# Mutating a nanobody against a DjlA N-terminal domain

The surface this nanobody covers is a patch of helices with loops alongside, mixing exposed hydrophobic side chains, acidic residues and a stretch of accessible backbone. It belongs to a co-chaperone DjlA N-terminal domain-containing protein from Burkholderiales.

Target sequence: MRHYPVNSPQAAARIVALTVVADGDIAASEIECLDRLAVHEQLGLTRHELLTLLDHFCEDLLSSGQLNWADICPVDERTLADLMSEIEDFTLRLKVLRLCVELAEADAHVDDGESAVLSAAVEHWGLHREMFRPPARN

Starting nanobody: EVQLQASGGGLVQAGGSLRLSCAASRSILYALRSGWYRQAPGKQRELVASISIVDRIKYPDSVKGRFAISRDNAENTVYLQMNSLKPEDTAVYYCNTRFGLRQDFWGQGTQVTVSS

Folding the sequences together gives this model.
């Protein structure tokens, strides 16, 4: 698994990538949703850099044998803990979680990935859903 | 599911050329990576060429400068142009398209035989 600097755009993008790939393959609607929400801009990346990160993330998981299809999250607990540990900044943690929620609201293919990331946020970051959801108009 | 159909293999003399085609049963516009691999008898399958969703291309040194990968998203087809073929290029060639974490999307192999 590639290592990125703590709080880097790439580290944040891998959490979003996990949300998107959690059910196996990335659907066309998910790529279109990433573009529509301008996820790359919100993370401080170009579109090419975000798509390259998705490709590299899948390549690393396939090469390393860190996949576990028994759960809603395809990565093992050690891999998940490593990904979550690369983000320490509170504001960045909230931004990443809000992006995952927005993606799931826009595309049901992301629901299992969102659930996995939200659970990891409670366990590793101590962040619960009500701490980062938009006001009730959602 | 995606079904991939590889074609274009055959027998060719050394120095010759072949073009392999891999037709996909659905759109490959959002495929993260597509590629060609080959396996000679008694050897492990090896990467020959790959192309990413952002058109980043990889070749191993053994084929660089002789082989060219390309894709046509409108026809859902990935191509491998093989030039200056050598007897050591003899193998079954397989195409692959990856949309995420699944590796089930492989074509049937097409035999390439290069006579000396």
């Amino acid at each position: 698994m590639r290592h990125y600097p703590v709080n880097s755009p790439q580290a944040a993008a891998r959490i979003v990538a996990l949300t998107v790939v959690a059910d196996g393959d990335i659907a066309a609607s998910e790529i279109e949703c990433l573009d529509r929400l301008a996820v790359h801009e919100q993370l401080g990346l170009t579109r090419h850099e975000l798509l390259t990160l998705l490709d590299h993330f899948c390549e690393d998981l396939l090469s390393s044998g860190q996949l576990n299809w028994a759960d809603i999250c395809p990565v093992d607990e050690r891999t998940l803990a490593d990904l979550m540990s690369e983000i320490e900044d509170f504001t960045l943690r909230l931004k990443v979680l809000r992006l995952c929620v927005e993606l799931a609201e826009a595309d049901a293919h992301v629901d299992d990935g969102e659930s996995a990331v939200l659970s990891a946020a409670v366990e590793h970051w101590g962040l619960h859903r009500e701490m980062f959801r938009p006001p009730a108009r959602n | 599911e995606v079904q991939l159909q590889a074609s274009g293999g055959g027998l060719v003399q050394a120095g010759g050329s072949l073009r392999l085609s891999c037709a996909a049963s659905r759109s490959i516009l959002y495929a993260l990576r597509s590629g060609w691999y080959r396996q000679a008898p008694g050897k492990q399958r090896e990467l020959v060429a790959s192309i990413s969703i952002v058109d980043r291309i990889k070749y191993p040194d053994s084929v660089k400068g002789r082989f060219a990968i390309s894709r046509d998203n409108a026809e859902n087809t990935v191509y491998l142009q093989m030039n200056s073929l050598k007897p050591e290029d003899t193998a079954v060639y397989y195409c692959n398209t990856r949309f995420g974490l699944r590796q089930d999307f492989w074509g049937q192999g097409t035999q390439v035989t290069v006579s000396s």

Every structure here is computed, and every effect on binding is a call based on how a modelled interface was scored, with nothing measured. Residues are numbered sequentially along each chain, without an antibody numbering scheme.

At the start, the binder's CDR1 lies against the target's Ile26, Ala28 and Ile31, CDR2 meets the helix carrying Leu51 and Glu59, and CDR3 follows the loop around Gly24. Each step mutates the baseline, the best design so far.

## Step 1: Phe99Tyr

For binding to the target, Phe99Tyr in CDR3 is predicted to be beneficial. Tyrosine keeps the backbone hydrogen bond to the target's Ile26 but no longer rests against Asp25. The binder's Arg26 now forms a salt bridge with that aspartate and a hydrogen bond to the Ile26 backbone, while its Arg102 trades bonds to Asp23 and Asp25 for a backbone bond to Gly24. The gain may come from this rearrangement. Tyr99 joins the baseline.

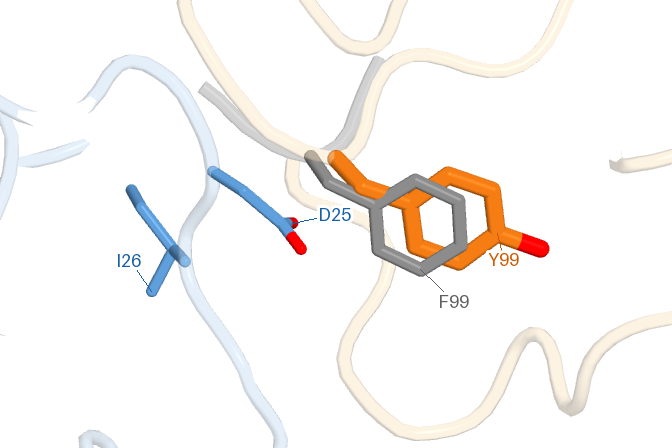
Phe99Tyr beside target Asp25 and Ile26, with the old side chain gray, the new one orange and target residues blue. Throughout, dashed lines are the polar contacts of just the one model drawn; the text goes by what most predictions agree on, which may be fewer bonds.

## Step 2: Arg102Tyr

If the binder acquires Arg102Tyr, the complex is expected to be much less stable. Arginine lies against the target's Gly24 and Trp69 and bonds to Gly24 through its backbone. The variant has no reliable placement on the target, perhaps because a rigid ring fits poorly at this loop edge. Arg102 stays.

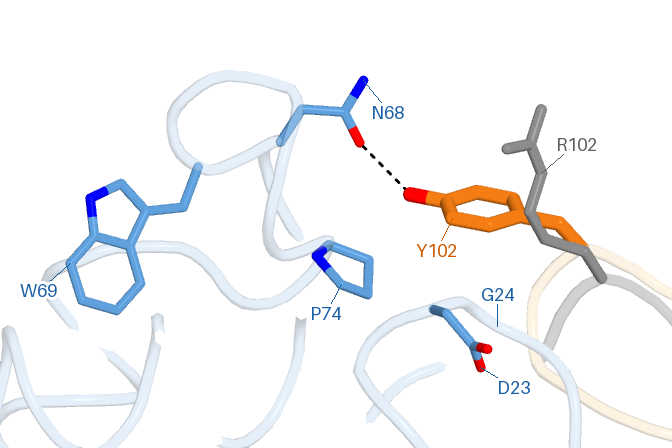
Arg102Tyr near target Asp23, Gly24 and Trp69.

## Step 3: Val54Leu and Arg56Ser

Together, Val54Leu and Arg56Ser in CDR2 are predicted to reduce affinity sharply. In the baseline, valine nestles against the target's His48 and Leu51, and arginine hydrogen-bonds to the target's His56. With one side chain enlarged and the other shortened, no convincing complex emerges. Either could be responsible, and both are dropped.

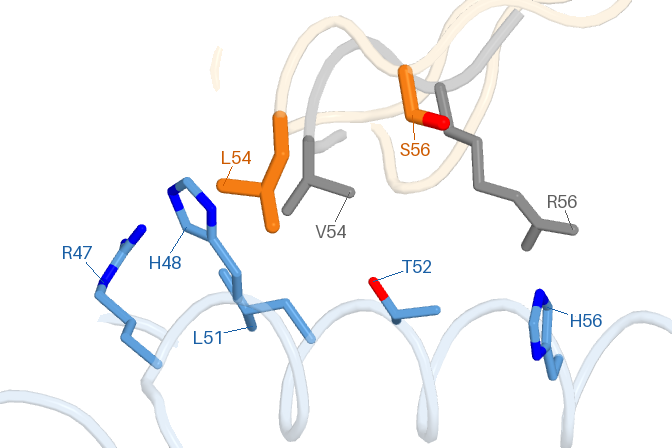
Val54Leu and Arg56Ser with target His48, Leu51 and His56.

## Step 4: Tyr30Phe and Leu32Phe

Relative to the baseline, Tyr30Phe with Leu32Phe greatly weakens the modelled association. Phe30 keeps tyrosine's packing on the target's Ala28, Ile31 and Glu32. Phe32 still touches the target's Ile26 and Leu54 but loses Cys58. The binder's Val54 gains the target's Thr52, while its Arg26 lets go of Asp25 and Ile26. An awkward ring at 32 is plausible, though the missing hydroxyl at 30 could also matter. Neither is kept.

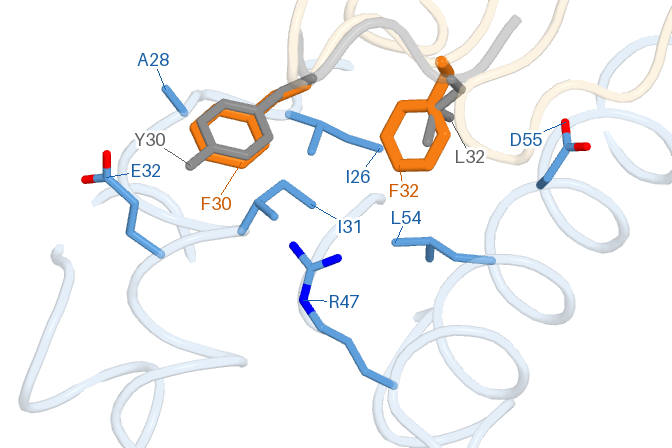
Tyr30Phe and Leu32Phe among target Ile26, Ala28, Ile31, Glu32 and Leu54.

## Step 5: Arg33His

For Arg33His, the computed binding outlook is negative. Arginine forms a salt bridge with the target's Asp55, whereas histidine touches that residue and hydrogen-bonds to it. A shorter, mostly neutral side chain probably gives up the charge attraction without adding enough in return. The baseline holds.

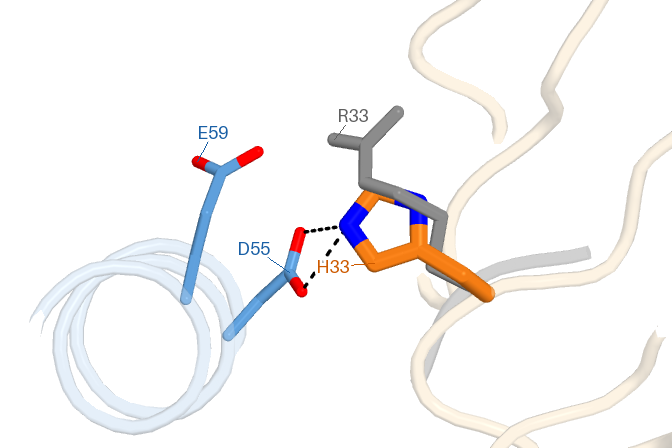
Arg33His with target Asp55 and Glu59.

## Step 6: Arg56His

Arg56His is predicted to leave the binder better able to bind. The arginine's hydrogen bond to the target's His56 disappears, and the new histidine finds no lasting partner. Over in CDR3, Leu101 picks up the target's Pro74, but the contacts offer no clear explanation for the gain. The mutation is carried forward.

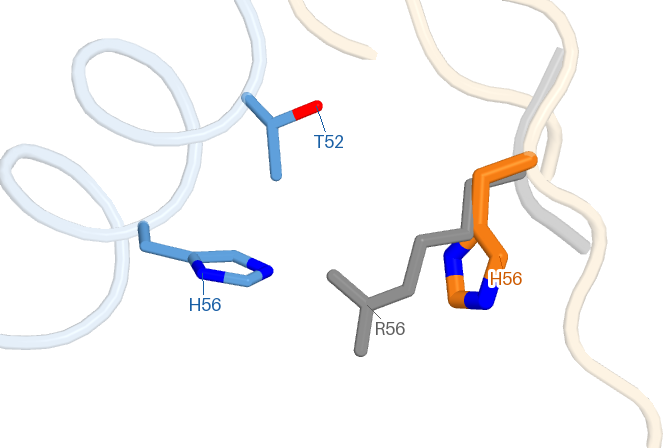
Arg56His near target Thr52 and His56.

## Step 7: Arg33Tyr

Arg33Tyr is computed to be very harmful to binding. The salt bridge to the target's Asp55 goes, and tyrosine makes no consistent contact in its place. The binder's Arg98 gains the target's Leu62, but its Tyr30 loses a hydrogen bond to Glu32, its Leu32 leaves Asp55 and its Ile53 leaves Leu51. In this setting, the loss seems to loosen both CDR1 and CDR2. The baseline keeps Arg33.

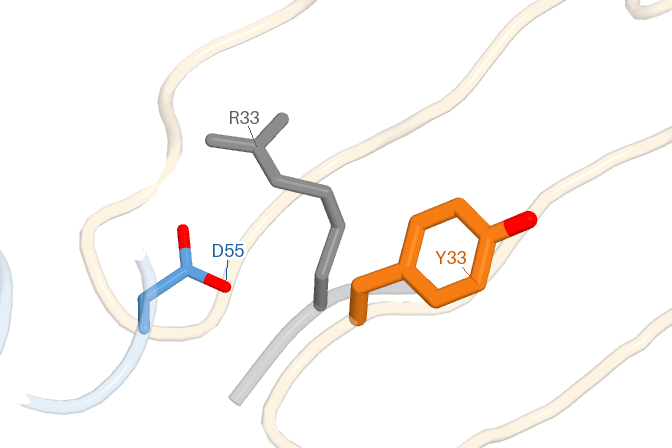
Arg33Tyr beside target Asp55.

## Step 8: Arg102Asn

With Arg102Asn, the complex is expected to be about as stable as before. Asparagine preserves both the backbone bond to the target's Gly24 and the packing on Gly24 and Trp69, suggesting that this site can do without a positive charge. Nearby, the binder's Arg98 swaps its salt bridge with the target's Asp55 for contact with Leu62, and its Leu101 stops packing against Gly24. The baseline is unchanged.

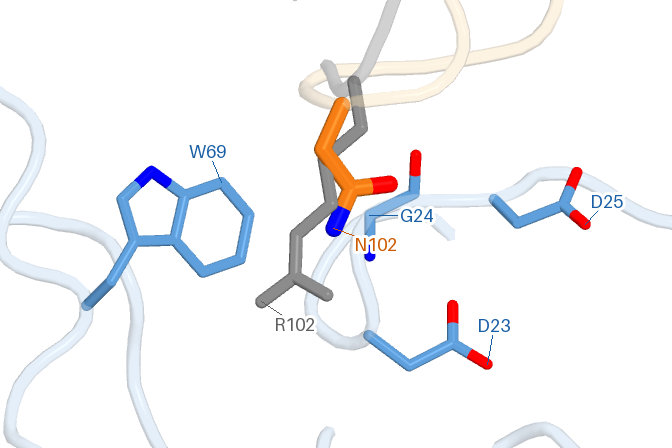
Arg102Asn near target Asp23, Gly24, Asp25 and Trp69.

## Step 9: Val54Thr

Val54Thr is a strongly affinity-reducing change in the prediction. Threonine has nearly valine's shape and still meets the target's His48 and Leu51, but it replaces a methyl with a hydroxyl, which may be costly next to a leucine. Among other shifts, the binder's Arg26 loses its salt bridge to the target's Asp25, and its Leu32 loses Asp55. Val54 remains.

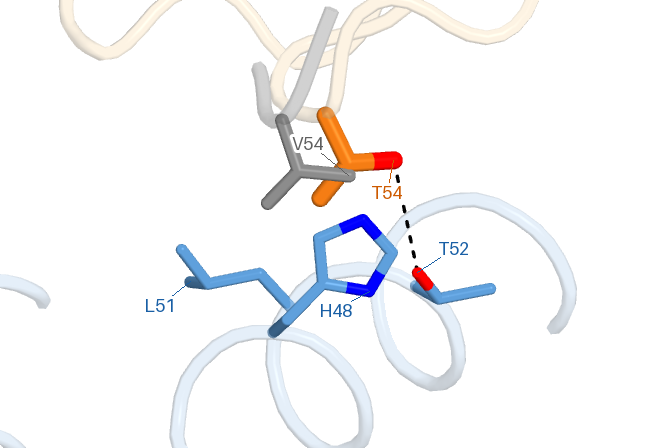
Val54Thr with target His48, Leu51 and Thr52.

## Step 10: Tyr30Arg and Tyr99Phe

Compared with the baseline, Tyr30Arg plus Tyr99Phe is predicted to weaken the association considerably. Arg30 abandons the target's Ile31 and Glu32 to lie along Ile26, Ala27 and Ala28, bonding to the Ile26 backbone. Phe99 keeps its own backbone bond to Ile26, but the binder's Arg26 loses the bonds it gained in step 1. Both mutations could contribute, and neither is retained.

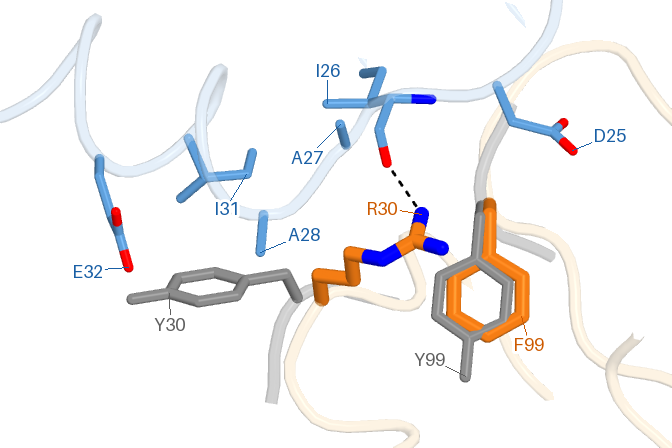
Tyr30Arg and Tyr99Phe around target Asp25, Ile26, Ala28, Ile31 and Glu32.

## Step 11: Tyr30Met

The modelled outlook for Tyr30Met is strongly negative. Methionine still covers the target's Ala28 and Ile31, but loses both the packing and the hydrogen bond with Glu32. Tyrosine seems to suit this mixed patch by offering a ring to the nonpolar part and a hydroxyl to the acid. It stays in the baseline.

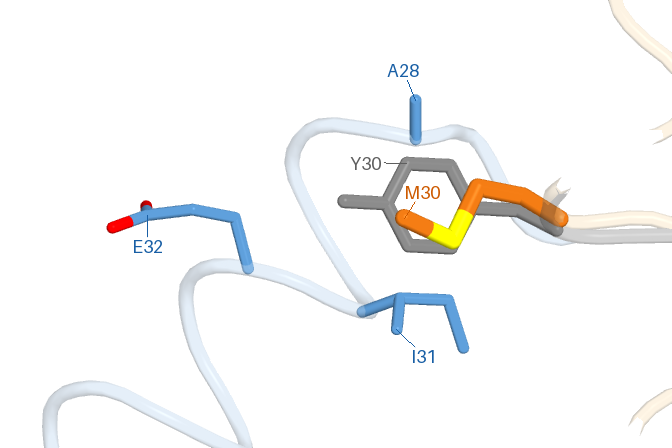
Tyr30Met beside target Ala28, Ile31 and Glu32.

## Step 12: Leu32Tyr

Leu32Tyr is expected to leave the binder far less able to bind. Leucine sits among the target's Ile26, Leu54, Asp55 and Cys58, and with tyrosine there the binder has no dependable docking position. Taken with step 4, this hints at a hollow too tight for an aromatic ring. Leu32 is retained.

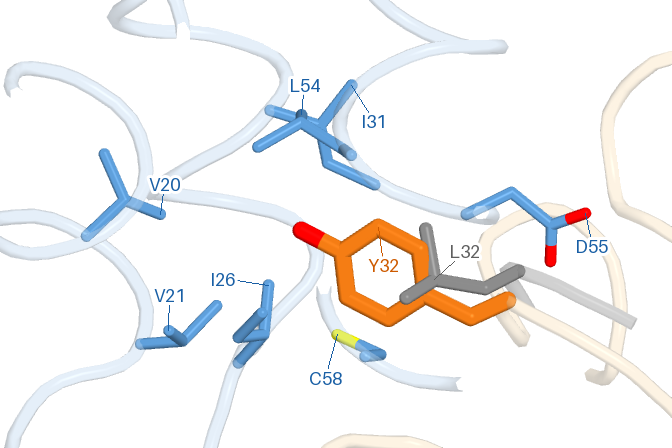
Leu32Tyr among target Ile26, Leu54, Asp55 and Cys58.

## Step 13: Leu101Met

For binding, Leu101Met is predicted to be highly detrimental. Leucine fills a hydrophobic pocket lined by the target's Val21, Cys58, Leu61, Leu67, Trp69 and Pro74. Methionine reaches all of these and keeps the backbone bond to Gly24, while trading packing on Gly24 for Leu62. Such similar contacts do not explain the drop, though the pocket may prefer a branched, less flexible side chain. Leucine stays.

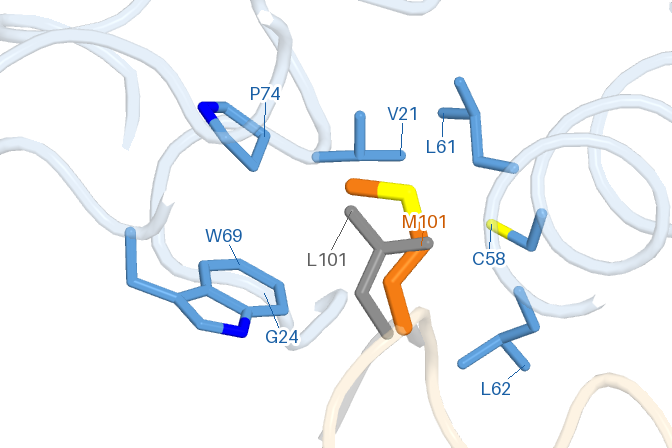
Leu101Met among target Val21, Cys58, Leu61, Leu62 and Trp69.

## Step 14: Arg33Pro and Arg102Leu

Given Arg33Pro and Arg102Leu, the modelled complex becomes much less stable, with no trustworthy binding geometry. Proline cannot replace the salt bridge to the target's Asp55 and may distort CDR1, while leucine puts a nonpolar side chain beside the target's Gly24 and Trp69. Their effects cannot be separated, and both are discarded.

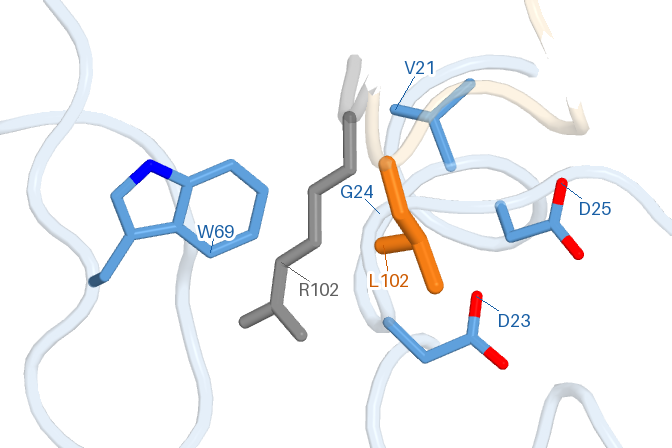
Arg102Leu near target Asp23, Gly24 and Trp69, with the variant laid onto the earlier design's pose.

## Step 15: Arg98Asp

Arg98Asp is predicted to lower affinity steeply. Arginine forms a salt bridge with the target's Asp55, and the variant finds no credible fit. Since losing that bridge was tolerated in step 8, the likelier problem is a negative charge facing the target's Asp55 and Glu59. Arg98 remains.

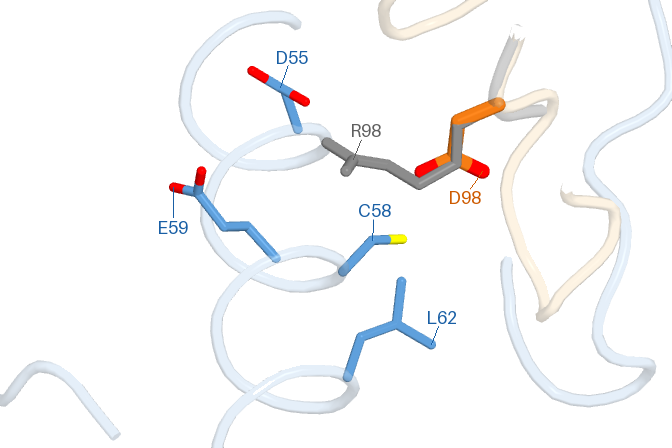
Arg98Asp near target Asp55, Glu59 and Leu62, with the variant laid onto the earlier design's pose.

## Step 16: Arg33Tyr and His56Arg

Relative to the baseline, Arg33Tyr with His56Arg strengthens the predicted association. Replacing arginine's salt bridge, Tyr33 hydrogen-bonds to the target's Asp55 and to the backbone of Asp55 and Glu59, and lies against Cys58, Glu59 and Leu62. Where histidine had no steady partner, Arg56 forms salt bridges with Asp55 and Glu59 and touches the target's His56.

The binder's Ser52 also gains a hydrogen bond to Asp55, and its Val54 gains Thr52 and Asp55. These gains apparently outweigh the loss of Tyr30's hydrogen bond and some of Leu32's packing.

This variant differs from step 7 only at position 56, so tyrosine's benefit depends on that residue. Arg56 appears to take over pairing with Asp55, letting the ring settle along the helix. Both mutations enter the baseline.

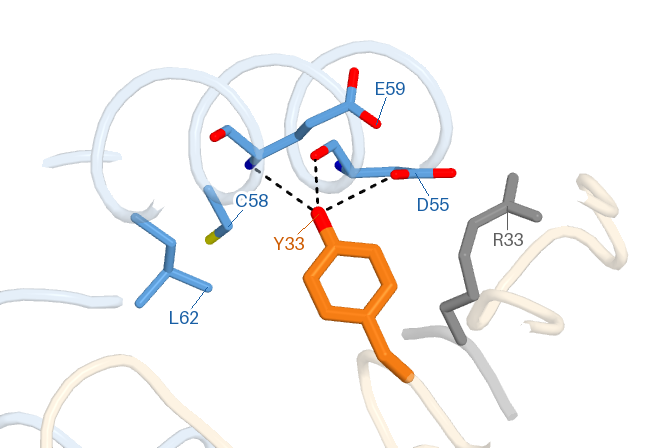
Arg33Tyr with target Asp55, Cys58, Glu59 and Leu62.

## Step 17: Tyr30Thr and Arg102Lys

For Tyr30Thr with Arg102Lys, the predicted outlook is negative. Lysine reproduces arginine's contacts with the target's Gly24 and Trp69, while the shorter threonine keeps Ala28 and Ile31 but falls short of Glu32. That echoes step 11 and points toward position 30, although neither mutation is tested alone. The baseline stands.

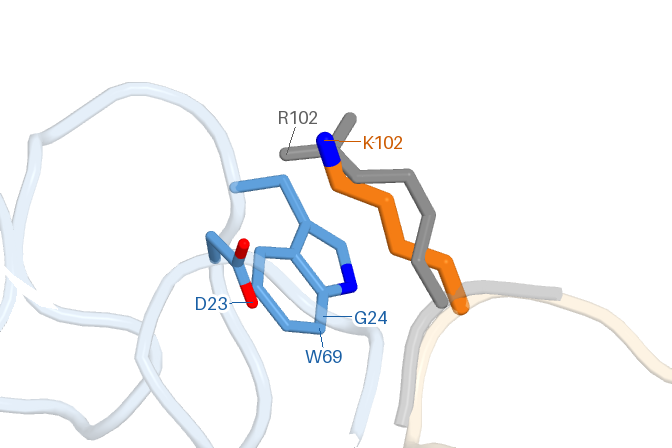
Arg102Lys near target Asp23, Gly24 and Trp69.

## Step 18: Gly100Phe

Gly100Phe is expected to leave the binder much less able to bind. Glycine only grazes the target's Gly24, Asp25 and Ile26, and the variant yields no well-defined complex. Because the binder's flanking residues both bond to the target's backbone, there may be no room for a ring, or the loop may need glycine's flexibility. Gly100 stays.

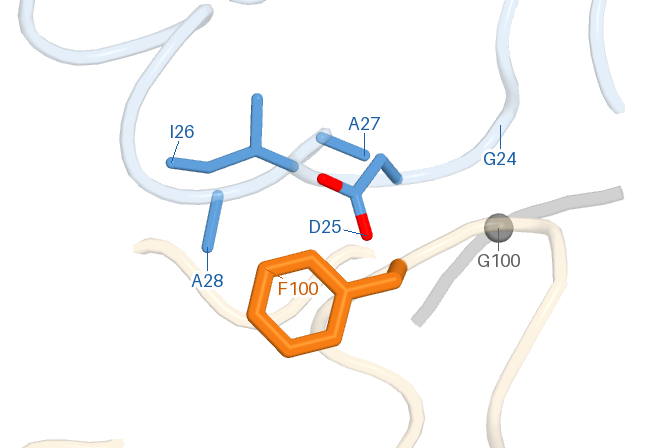
Gly100Phe beside target Gly24, Asp25 and Ile26.

## The resulting design

The best design comes from step 16. It differs from the start only by Arg33Tyr and Phe99Tyr, yet is predicted to bind far better, with a confidently modelled interface.

Final sequence: EVQLQASGGGLVQAGGSLRLSCAASRSILYALYSGWYRQAPGKQRELVASISIVDRIKYPDSVKGRFAISRDNAENTVYLQMNSLKPEDTAVYYCNTRYGLRQDFWGQGTQVTVSS

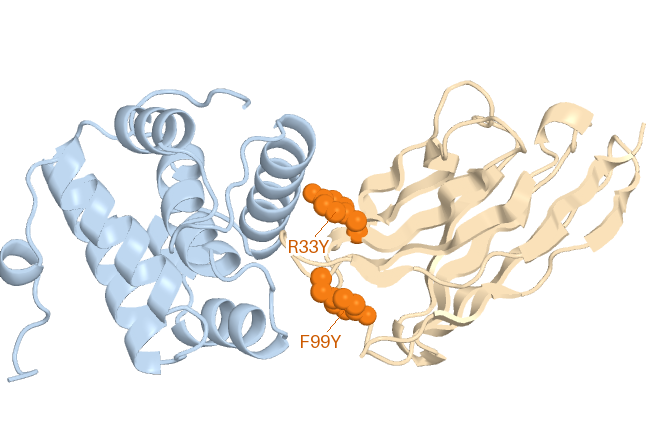
The whole final complex, target pale blue and binder pale orange, with side chains that differ from the start as orange spheres.

## What this target wants from a binder

The predictions favor compact, branched hydrophobic side chains at the binder's nonpolar contacts: Leu101 in the pocket around the target's Val21, Leu61 and Trp69, Leu32 against Ile26 and Cys58, and Val54 against His48 and Leu51. Methionine at 101, tyrosine at 32 and threonine at 54 all fare badly.

Along the target's loop from Gly24 to Ile26, they favor backbone pairing through the binder's residues 99, 101 and 102, with tyrosine at 99, glycine at 100 and Arg26 reaching the target's Asp25. Position 102 accepts arginine or asparagine, but not tyrosine. The binder's Tyr30 is preferred over every replacement tried for spanning the target's Ala28, Ile31 and Glu32.

Facing the target's Asp55 and Glu59, the models favor positive charge and hydrogen-bond donors, supplied by the binder's Arg56, Lys58, Ser52 and Tyr33. They argue against an acid at 98, and against removing arginine from 33 unless 56 supplies one.